How does a protein grip a surface where oily aromatic rings lie among charged side chains? It has to cover the rings without stranding the charges away from water or a partner. That is the problem posed by this largely helical site on a SufE family protein from a Chromatiales bacterium.

The target sequence: METLERIIETFEFFEDWEDRYRYLEELGERLSAFPEGLKTPEHLVHGCVSQVWVVAEPQPGSQPTVLRFRGDSDTPIIKGILAILLAMYDGRTPDEALALEPDELFQRLGIYEHLSPNRHVGVYAMVEKFRNLARACRRAA

The starting binder, a nanobody: QVQLVESGGGLVQAGGSLRLSCAASGSISGLFTMGWYRQAPGKQRELVAAILSSGIIGYADSVKGRFTLSRDNAKNTVYLQMNSLKPEDTAVYYCNVLDEGSYWGQGTQVTVSS

Predicted starting complex, target first:
């Protein structure tokens, strides 16, 4: 939550899209390492031109149960967008995660205005993957 | 985790100058996006200058042309040169790593008298 607020503040502080694009790439570069063993077809986000992997698991000892999300991509700008999604979704209960509105945030930050149609499709697929993982973790509880 | 220490504040007359320093300690595996915030009494903390890891620098409109941010990567230190200071610049100044949000130092007080 606090990390997301810092990302939004920084993004809005730099008004030029070229600077925001660079910031997205920097966010992606700073993601925690994603284990190669988790880059499997099961974790792949289908419908993206880029390769994108996302996993979620219950955080041990949490009550109520909160989820830990992790992800990676082979494409720097997509990895940056993934970093924003991770900041939104990580540490939430499944019900909280399912209530999130990432499309509203991406519209606010001007991301959708500057994405090509193919990248829009990929981002929607990424958001749906996060939602599906939250649903799966809720059912397992 | 990065520890941040601000210094260089003080009392100065309007029109004067101060140079703030923000020293980062701890393990930094790469360049961070860093910035200066300020908080006046009764107001929310606001970002006034920031530098992206790429070296791109931005300023709030209220300080453009008067404040200059610079970074010494070898020392993991960010500086804020503040010129033509005004009473409305009076605040506690903090540096922060923008995309990690949790690393606030104690700040350094800047007081500009008329």
């Amino acid at each position: 939550m606090e990390t997301l607020e810092r990302i939004i503040e920084t993004f809005e502080f730099f008004e030029d899209w070229e600077d925001r694009y660079r910031y997205l790439e920097e966010l992606g570069e700073r993601l925690s390492a994603f284990p190669e063993g988790l880059k499997t077809p099961e974790h792949l986000v289908h419908g993206c031109v880029s390769q994108v992997w996302v996993v979620a698991e219950p955080q041990p000892g949490s009550q109520p149960t909160v989820l830990r999300f992790r992800g990676d991509s082979d494409t720097p700008i997509i990895k940056g967008i993934l970093a924003i999604l991770l900041a939104m979704y990580d540490g939430r209960t499944p019900d909280e995660a399912l209530a999130l509105e990432p499309d509203e945030l991406f519209q606010r930050l001007g991301i959708y205005e500057h994405l090509s149609p193919n990248r829009h499709v990929g981002v929607y697929a990424m958001v749906e993957k996060f939602r599906n993982l939250a649903r799966a973790c809720r059912r397992a509880a | 985790q990065v520890q941040l220490v601000e210094s260089g504040g003080g009392l100065v007359q309007a029109g004067g100058s101060l140079r703030l320093s923000c020293a980062a300690s701890g393990s930094i595996s790469g360049l961070f996006t860093m910035g200066w915030y300020r908080q006046a009494p009764g107001k929310q903390r606001e970002l006034v200058a920031a530098i992206l890891s790429s070296g791109i620098i931005g300023y709030a409109d209220s300080v453009k042309g008067r404040f200059t941010l610079s970074r010494d990567n070898a020392k993991n230190t960010v500086y804020l040169q503040m010129n033509s200071l005004k009473p409305e610049d009076t605040a506690v100044y903090y540096c922060n790593v923008l995309d990690e949000g949790s690393y606030w130092g104690q700040g350094t007080q800047v007081t500009v008298s008329s």

Every structure and binding outcome here comes from prediction, and none from experiment. Residues are numbered sequentially along each chain, not by an antibody scheme. Mutations are always in the binder, mostly in its binding loops, CDR1 to CDR3. Each round builds on the best design so far, the reference, and is judged against it.

Problem 1. What does Glu100Met do in CDR3?

Solution. Predicted binding stays about the same, and the starting design remains the reference. Glu100 forms a salt bridge with target Arg30, whereas methionine finds no lasting partner. That bridge seems to contribute little.

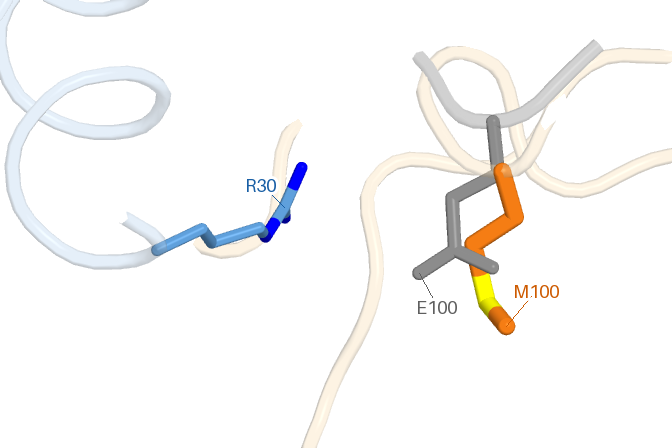
Glu100Met beside target Arg30, with the old side chain gray, the new one orange and the target residue blue. In every panel, a dashed line is a polar contact in that particular model; the text goes by what most predictions agree on, which may be fewer bonds.

Problem 2. What follows from Phe32Tyr, which adds a hydroxyl in CDR1?

Solution. It is predicted to improve binding and becomes the reference. Either ring rests against target Arg30, but nearby backbone hydrogen bonds change: binder Thr33 and Val97 gain them to target Glu26 and Arg6, while binder Leu31 and Ser54 lose theirs. The benefit may come from this resettling.

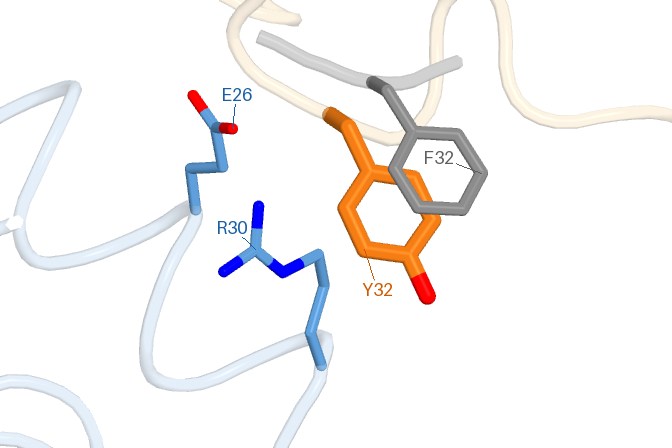
Phe32Tyr with target Glu26 and Arg30.

Problem 3. How does Ala50Tyr + Asp99Ile fare?

Solution. The pair is predicted to impair binding severely and is dropped. In the reference, Ala50 nestles against target Phe13 and Phe14, while Asp99 bonds to target Tyr23 and Arg30. The variant cannot be placed reliably, so crowding by tyrosine and lost polar bonds are only possible causes.

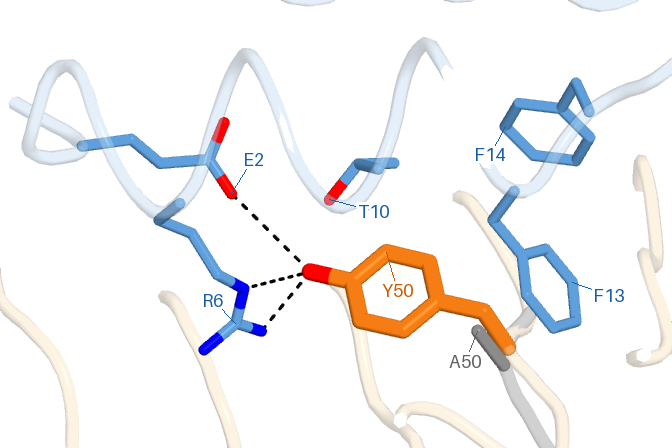
Ala50Tyr with target Thr10, Phe13 and Phe14.

Problem 4. What about Ser54Tyr + Gly58Ile in CDR2?

Solution. Predicted binding falls sharply, and the reference stands. Ser54 lies against target Arg22, and Gly58 grazes target Phe13 and Phe14. No dependable arrangement emerges for the variant; perhaps one or both larger side chains lack room.

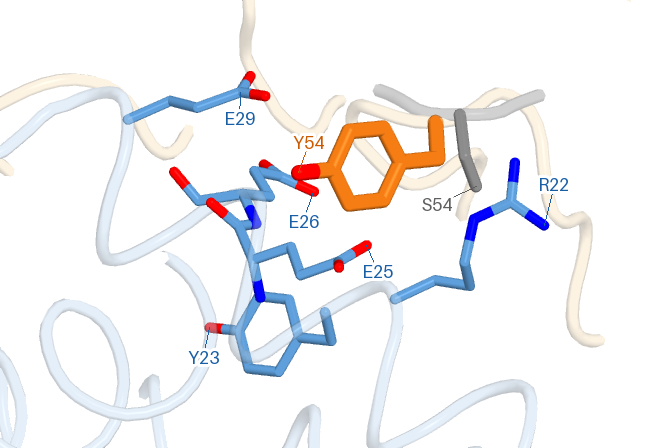
Ser54Tyr, laid onto the reference pose, near target Arg22, Glu25 and Glu26.

Problem 5. Does adding charges through Leu31Lys + Ser102Asp matter?

Solution. Predicted binding hardly moves, so neither is kept. Lysine, like leucine, only brushes target Glu26 and Arg30. Asp102 gains a salt bridge to target Arg6, where serine had no steady contact, but sits near the like charge of target Glu2. Binder Val97 also loses its backbone bond, so gains and costs may cancel.

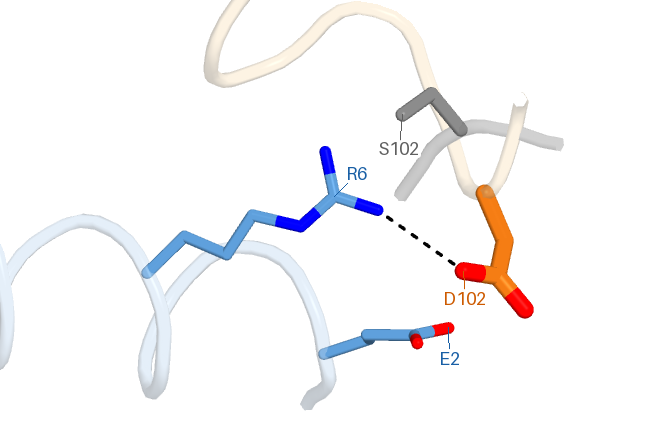
Ser102Asp with target Glu2 and Arg6.

Problem 6. What happens with Ala50Phe + Leu52Met?

Solution. These mutations are predicted to impair binding greatly and are discarded. Ala50 and Leu52 together cover the target's aromatic patch of Phe13, Phe14 and Tyr23. The variant has no trustworthy pose. A ring at binder position 50 again accompanies a large loss, suggesting tight space, though methionine may share the blame.

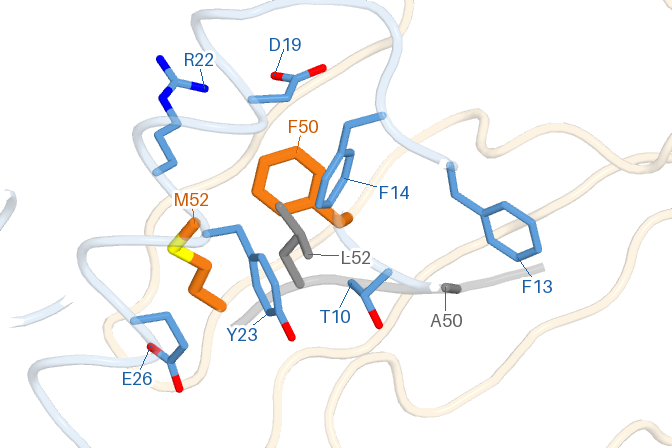
Ala50Phe + Leu52Met with target Phe13, Phe14 and Tyr23.

Problem 7. Where does Leu52His + Ile57Tyr lead?

Solution. Predicted binding is much weaker, leaving the reference in place. Leu52 contacts target Phe14 and Tyr23, while Ile57 only skims that phenylalanine. Polar histidine may suit these rings less than leucine does, but the complex is too uncertain to tell.

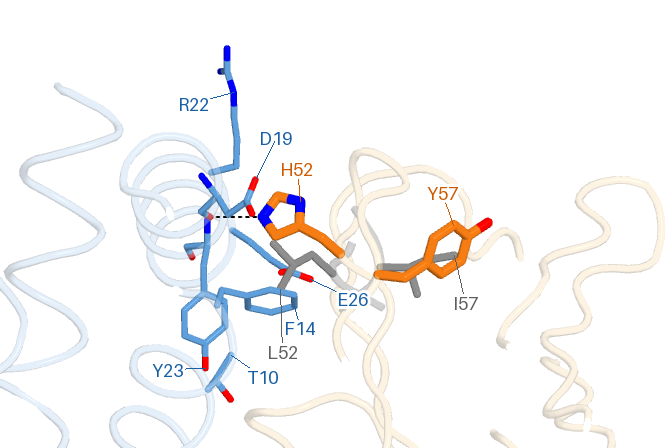
Leu52His + Ile57Tyr with target Phe14, Tyr23 and Glu26.

Problem 8. What should we expect of Ile56Leu + Asp99Ser?

Solution. Binding is predicted to be about unchanged, and the reference stays. Ile56 touches target Phe14, Asp19 and Arg22; leucine retains only the aspartate. Ser99 gives up the bonds to target Tyr23 and Arg30 but hydrogen-bonds to target Glu26, whose charge clashed with binder Asp99. That relief may offset the losses.

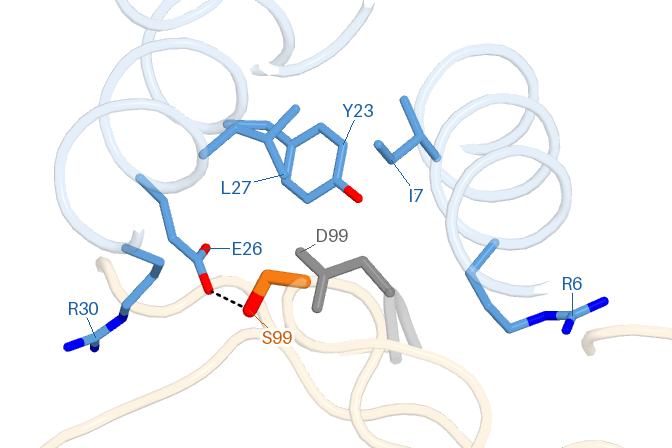
Asp99Ser with target Tyr23, Glu26 and Arg30.

Problem 9. How does the interface respond to Thr33Tyr + Ile57Pro?

Solution. Predicted binding holds level, and neither is adopted. Tyrosine loses threonine's hydrogen bonds to target Glu26, but binder Ser54 picks up bonds to that carboxylate, possibly compensating. Proline, like isoleucine, scarcely reaches target Phe14.

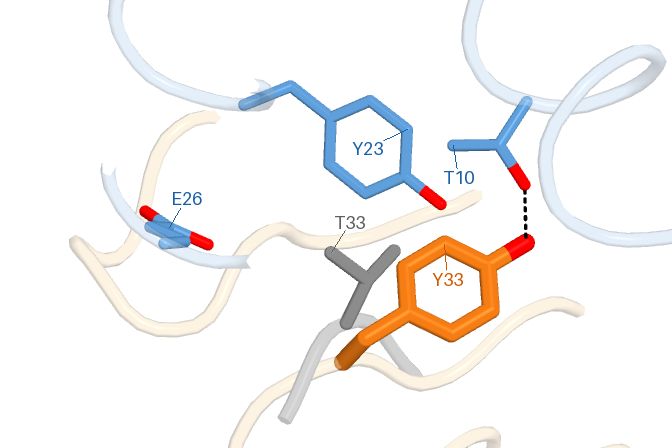
Thr33Tyr with target Thr10, Tyr23 and Glu26.

Problem 10. What comes of Thr33Pro + Gly58Ser?

Solution. The pair is predicted to improve binding, and both carry forward. Pro33 trades bonds with target Glu26 for contact with target Arg30, and binder Ser54 again bonds to the glutamate. Ser58 lies against target Phe13 and Phe14, which glycine only grazed, and hydrogen-bonds to the former's backbone. Either mutation could supply the gain.

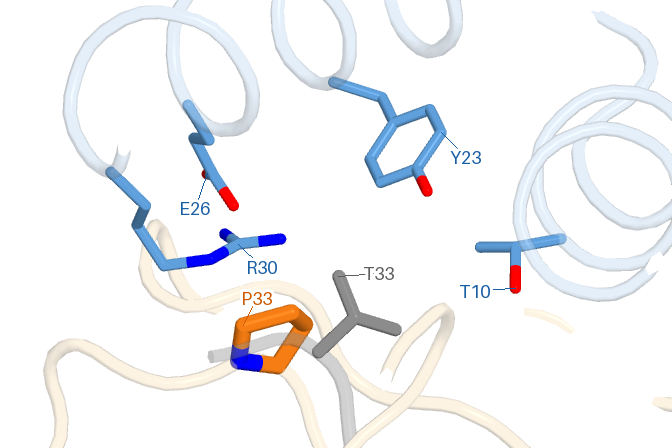
Thr33Pro with target Tyr23, Glu26 and Arg30.

Problem 11. On this new reference, what does Ser58Leu + Val97Glu do?

Solution. It is predicted to impair binding heavily and is set aside. Leucine lacks the hydroxyl for bonding to the backbone of target Phe13, and glutamate adds charge where Val97's backbone meets target Arg6. With no reliable pose, the cause remains open.

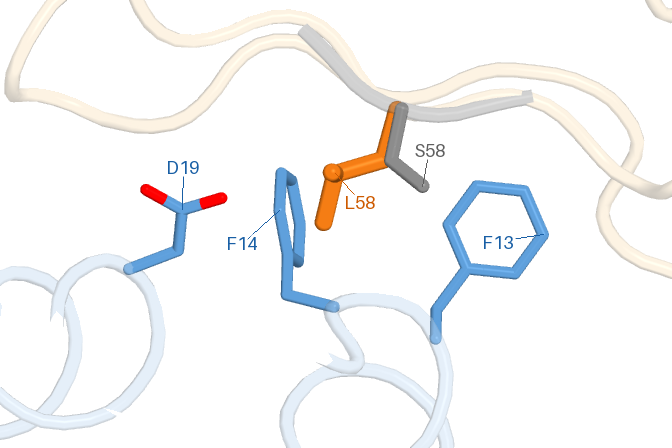
Ser58Leu, laid onto the reference pose, with target Phe13, Phe14 and Asp19.

Problem 12. What is the effect of the rings in Ile56Tyr + Asp99Trp?

Solution. Predicted binding drops steeply, so the reference holds. Tyr56 keeps target Arg22 but loses target Phe14 and Asp19. Trp99 leans on target Leu27 and Arg30, forfeiting aspartate's polar bonds. Binder Ala50 also parts from target Phe14, and binder Ser58 loses its hydrogen bond, suggesting that added bulk disturbs the fit over the aromatic patch.

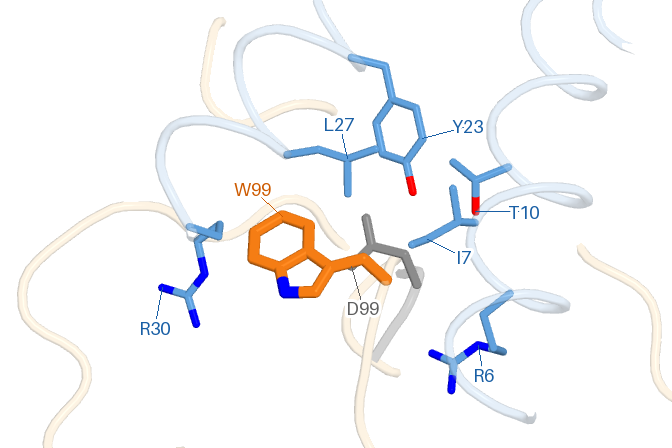
Asp99Trp with target Tyr23, Leu27 and Arg30.

Problem 13. And the smaller side chains of Leu52Val + Asp99Ser?

Solution. They are predicted to impair binding strongly and are not kept. No credible pose emerges. Leu52 and Asp99 both contact target Tyr23, so shortening both may leave it poorly covered. Serine was tolerated in round 8, which casts suspicion on valine, although the background differs.

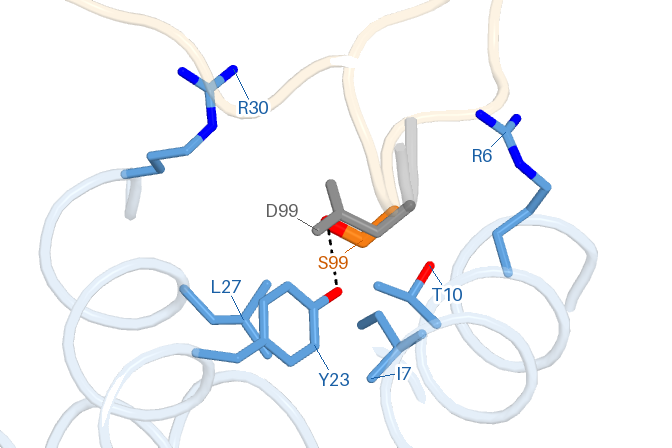
Asp99Ser with target Ile7, Tyr23 and Arg30.

Problem 14. How does Leu52Val + Asn96Tyr compare with the reference?

Solution. Predicted binding is far poorer, and the pair is dropped. Valine shortens the side chain facing target Phe14 and Tyr23, while tyrosine enlarges one that just reaches target Arg6. The variant's placement is uncertain, but valine is again a suspect.

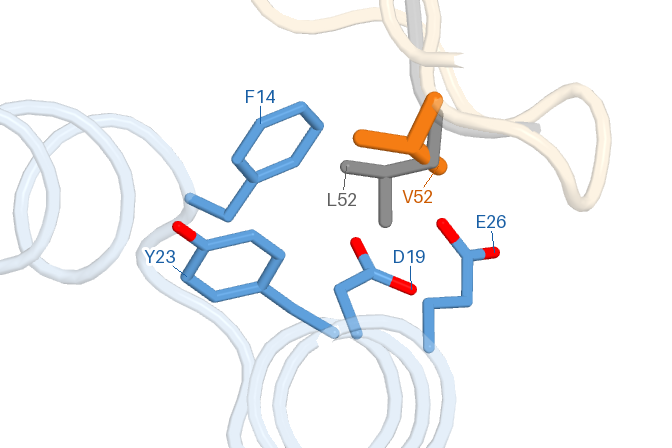
Leu52Val, laid onto the reference pose, with target Phe14, Tyr23 and Glu26.

Problem 15. What results from Tyr32Ala + Ser58Tyr?

Solution. A large loss of binding is predicted, and the reference remains. Alanine removes the ring lying against target Arg30, while tyrosine puts bulk beside target Phe13 and Phe14. Either could hurt, and there is no dependable structure to distinguish them.

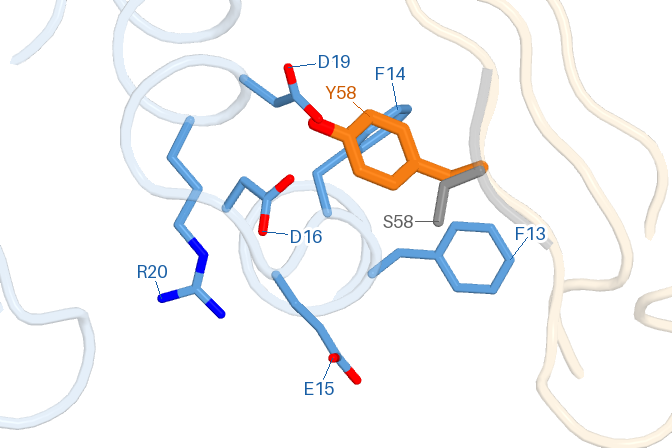
Ser58Tyr, laid onto the reference pose, near target Phe13, Phe14 and Glu15.

Problem 16. What do we get from Leu31Lys + Ile57Thr?

Solution. This pair is predicted to improve binding and becomes the reference. Where leucine had no stable contact, Lys31 rests against target Arg30 and hydrogen-bonds to it through the backbone, despite their like charges. Position 57 still only skims target Phe14. The contacts point to lysine, but it brought no net gain in round 5, so threonine or the changed background may matter.

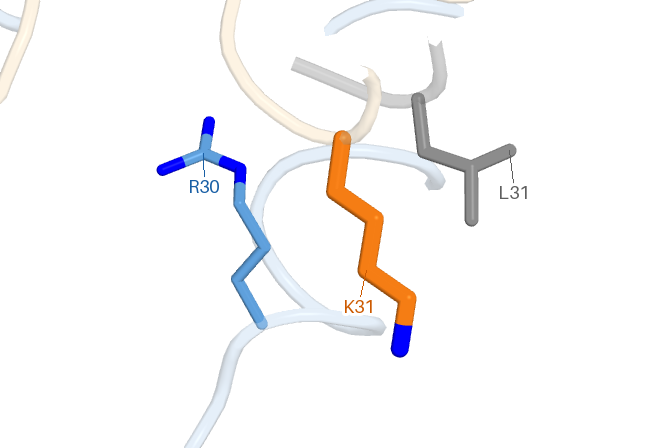
Leu31Lys with target Arg30.

Problem 17. What does Leu52Val + Glu100Trp bring?

Solution. It is predicted to impair binding and is not adopted. Valine keeps leucine's contacts with target Phe14 and Glu26 but loses target Tyr23. Neither side chain at binder position 100 holds a steady contact, so valine's shorter reach is the likelier cause.

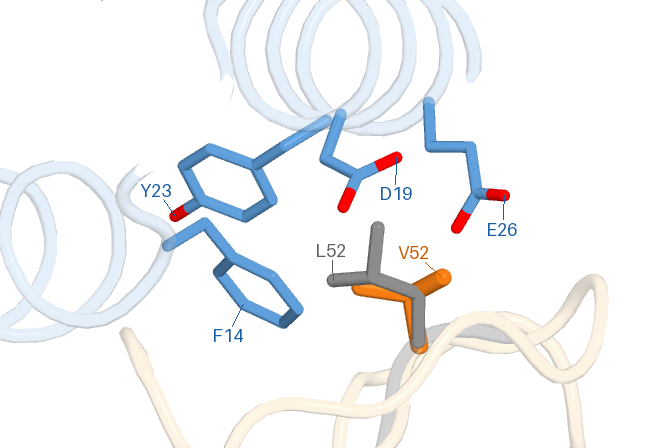
Leu52Val with target Phe14, Tyr23 and Glu26.

The best design is therefore that of round 16, carrying Leu31Lys + Phe32Tyr + Thr33Pro + Ile57Thr + Gly58Ser. It is predicted to bind far better than the start, through a confidently modelled interface.

Its sequence: QVQLVESGGGLVQAGGSLRLSCAASGSISGKYPMGWYRQAPGKQRELVAAILSSGITSYADSVKGRFTLSRDNAKNTVYLQMNSLKPEDTAVYYCNVLDEGSYWGQGTQVTVSS

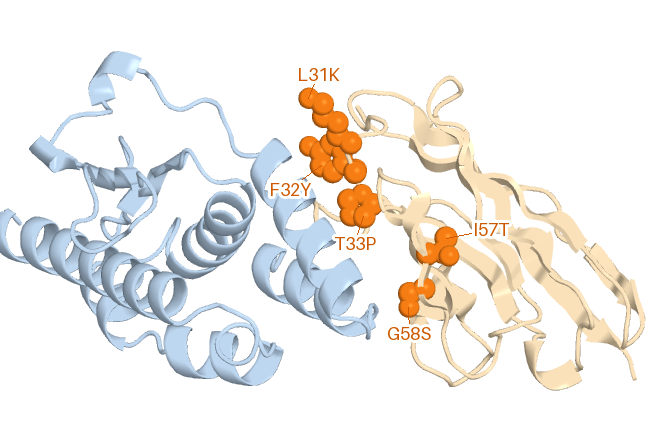
The final complex, target pale blue and binder pale orange, with side chains that differ from the start as orange spheres.

So what does this target want? Over its Phe13, Phe14 and Tyr23, the predictions favor a compact CDR2: small Ala50, aliphatic Leu52 and Ile56, and Ser58 with a hydroxyl for the target backbone. For the charged residues, they favor binder Ser53 and Ser54 hydrogen-bonding to target Glu26, and binder Lys31 and Tyr32, next to Pro33, lying against target Arg30. Among the gains, only Phe32Tyr is isolated.

In CDR3, the backbone of Val97 and Leu98 holds target Arg6, while Asp99 links target Tyr23 and Arg30. A small polar residue seems to suit binder position 99, whereas charge at 100 looks dispensable.

The predictions disfavor rings at binder position 50, bulk at 54, 56 or 58, hydrophobic replacements at 99, and shortening or otherwise replacing Leu52. Each of these warnings is an inference from paired mutations.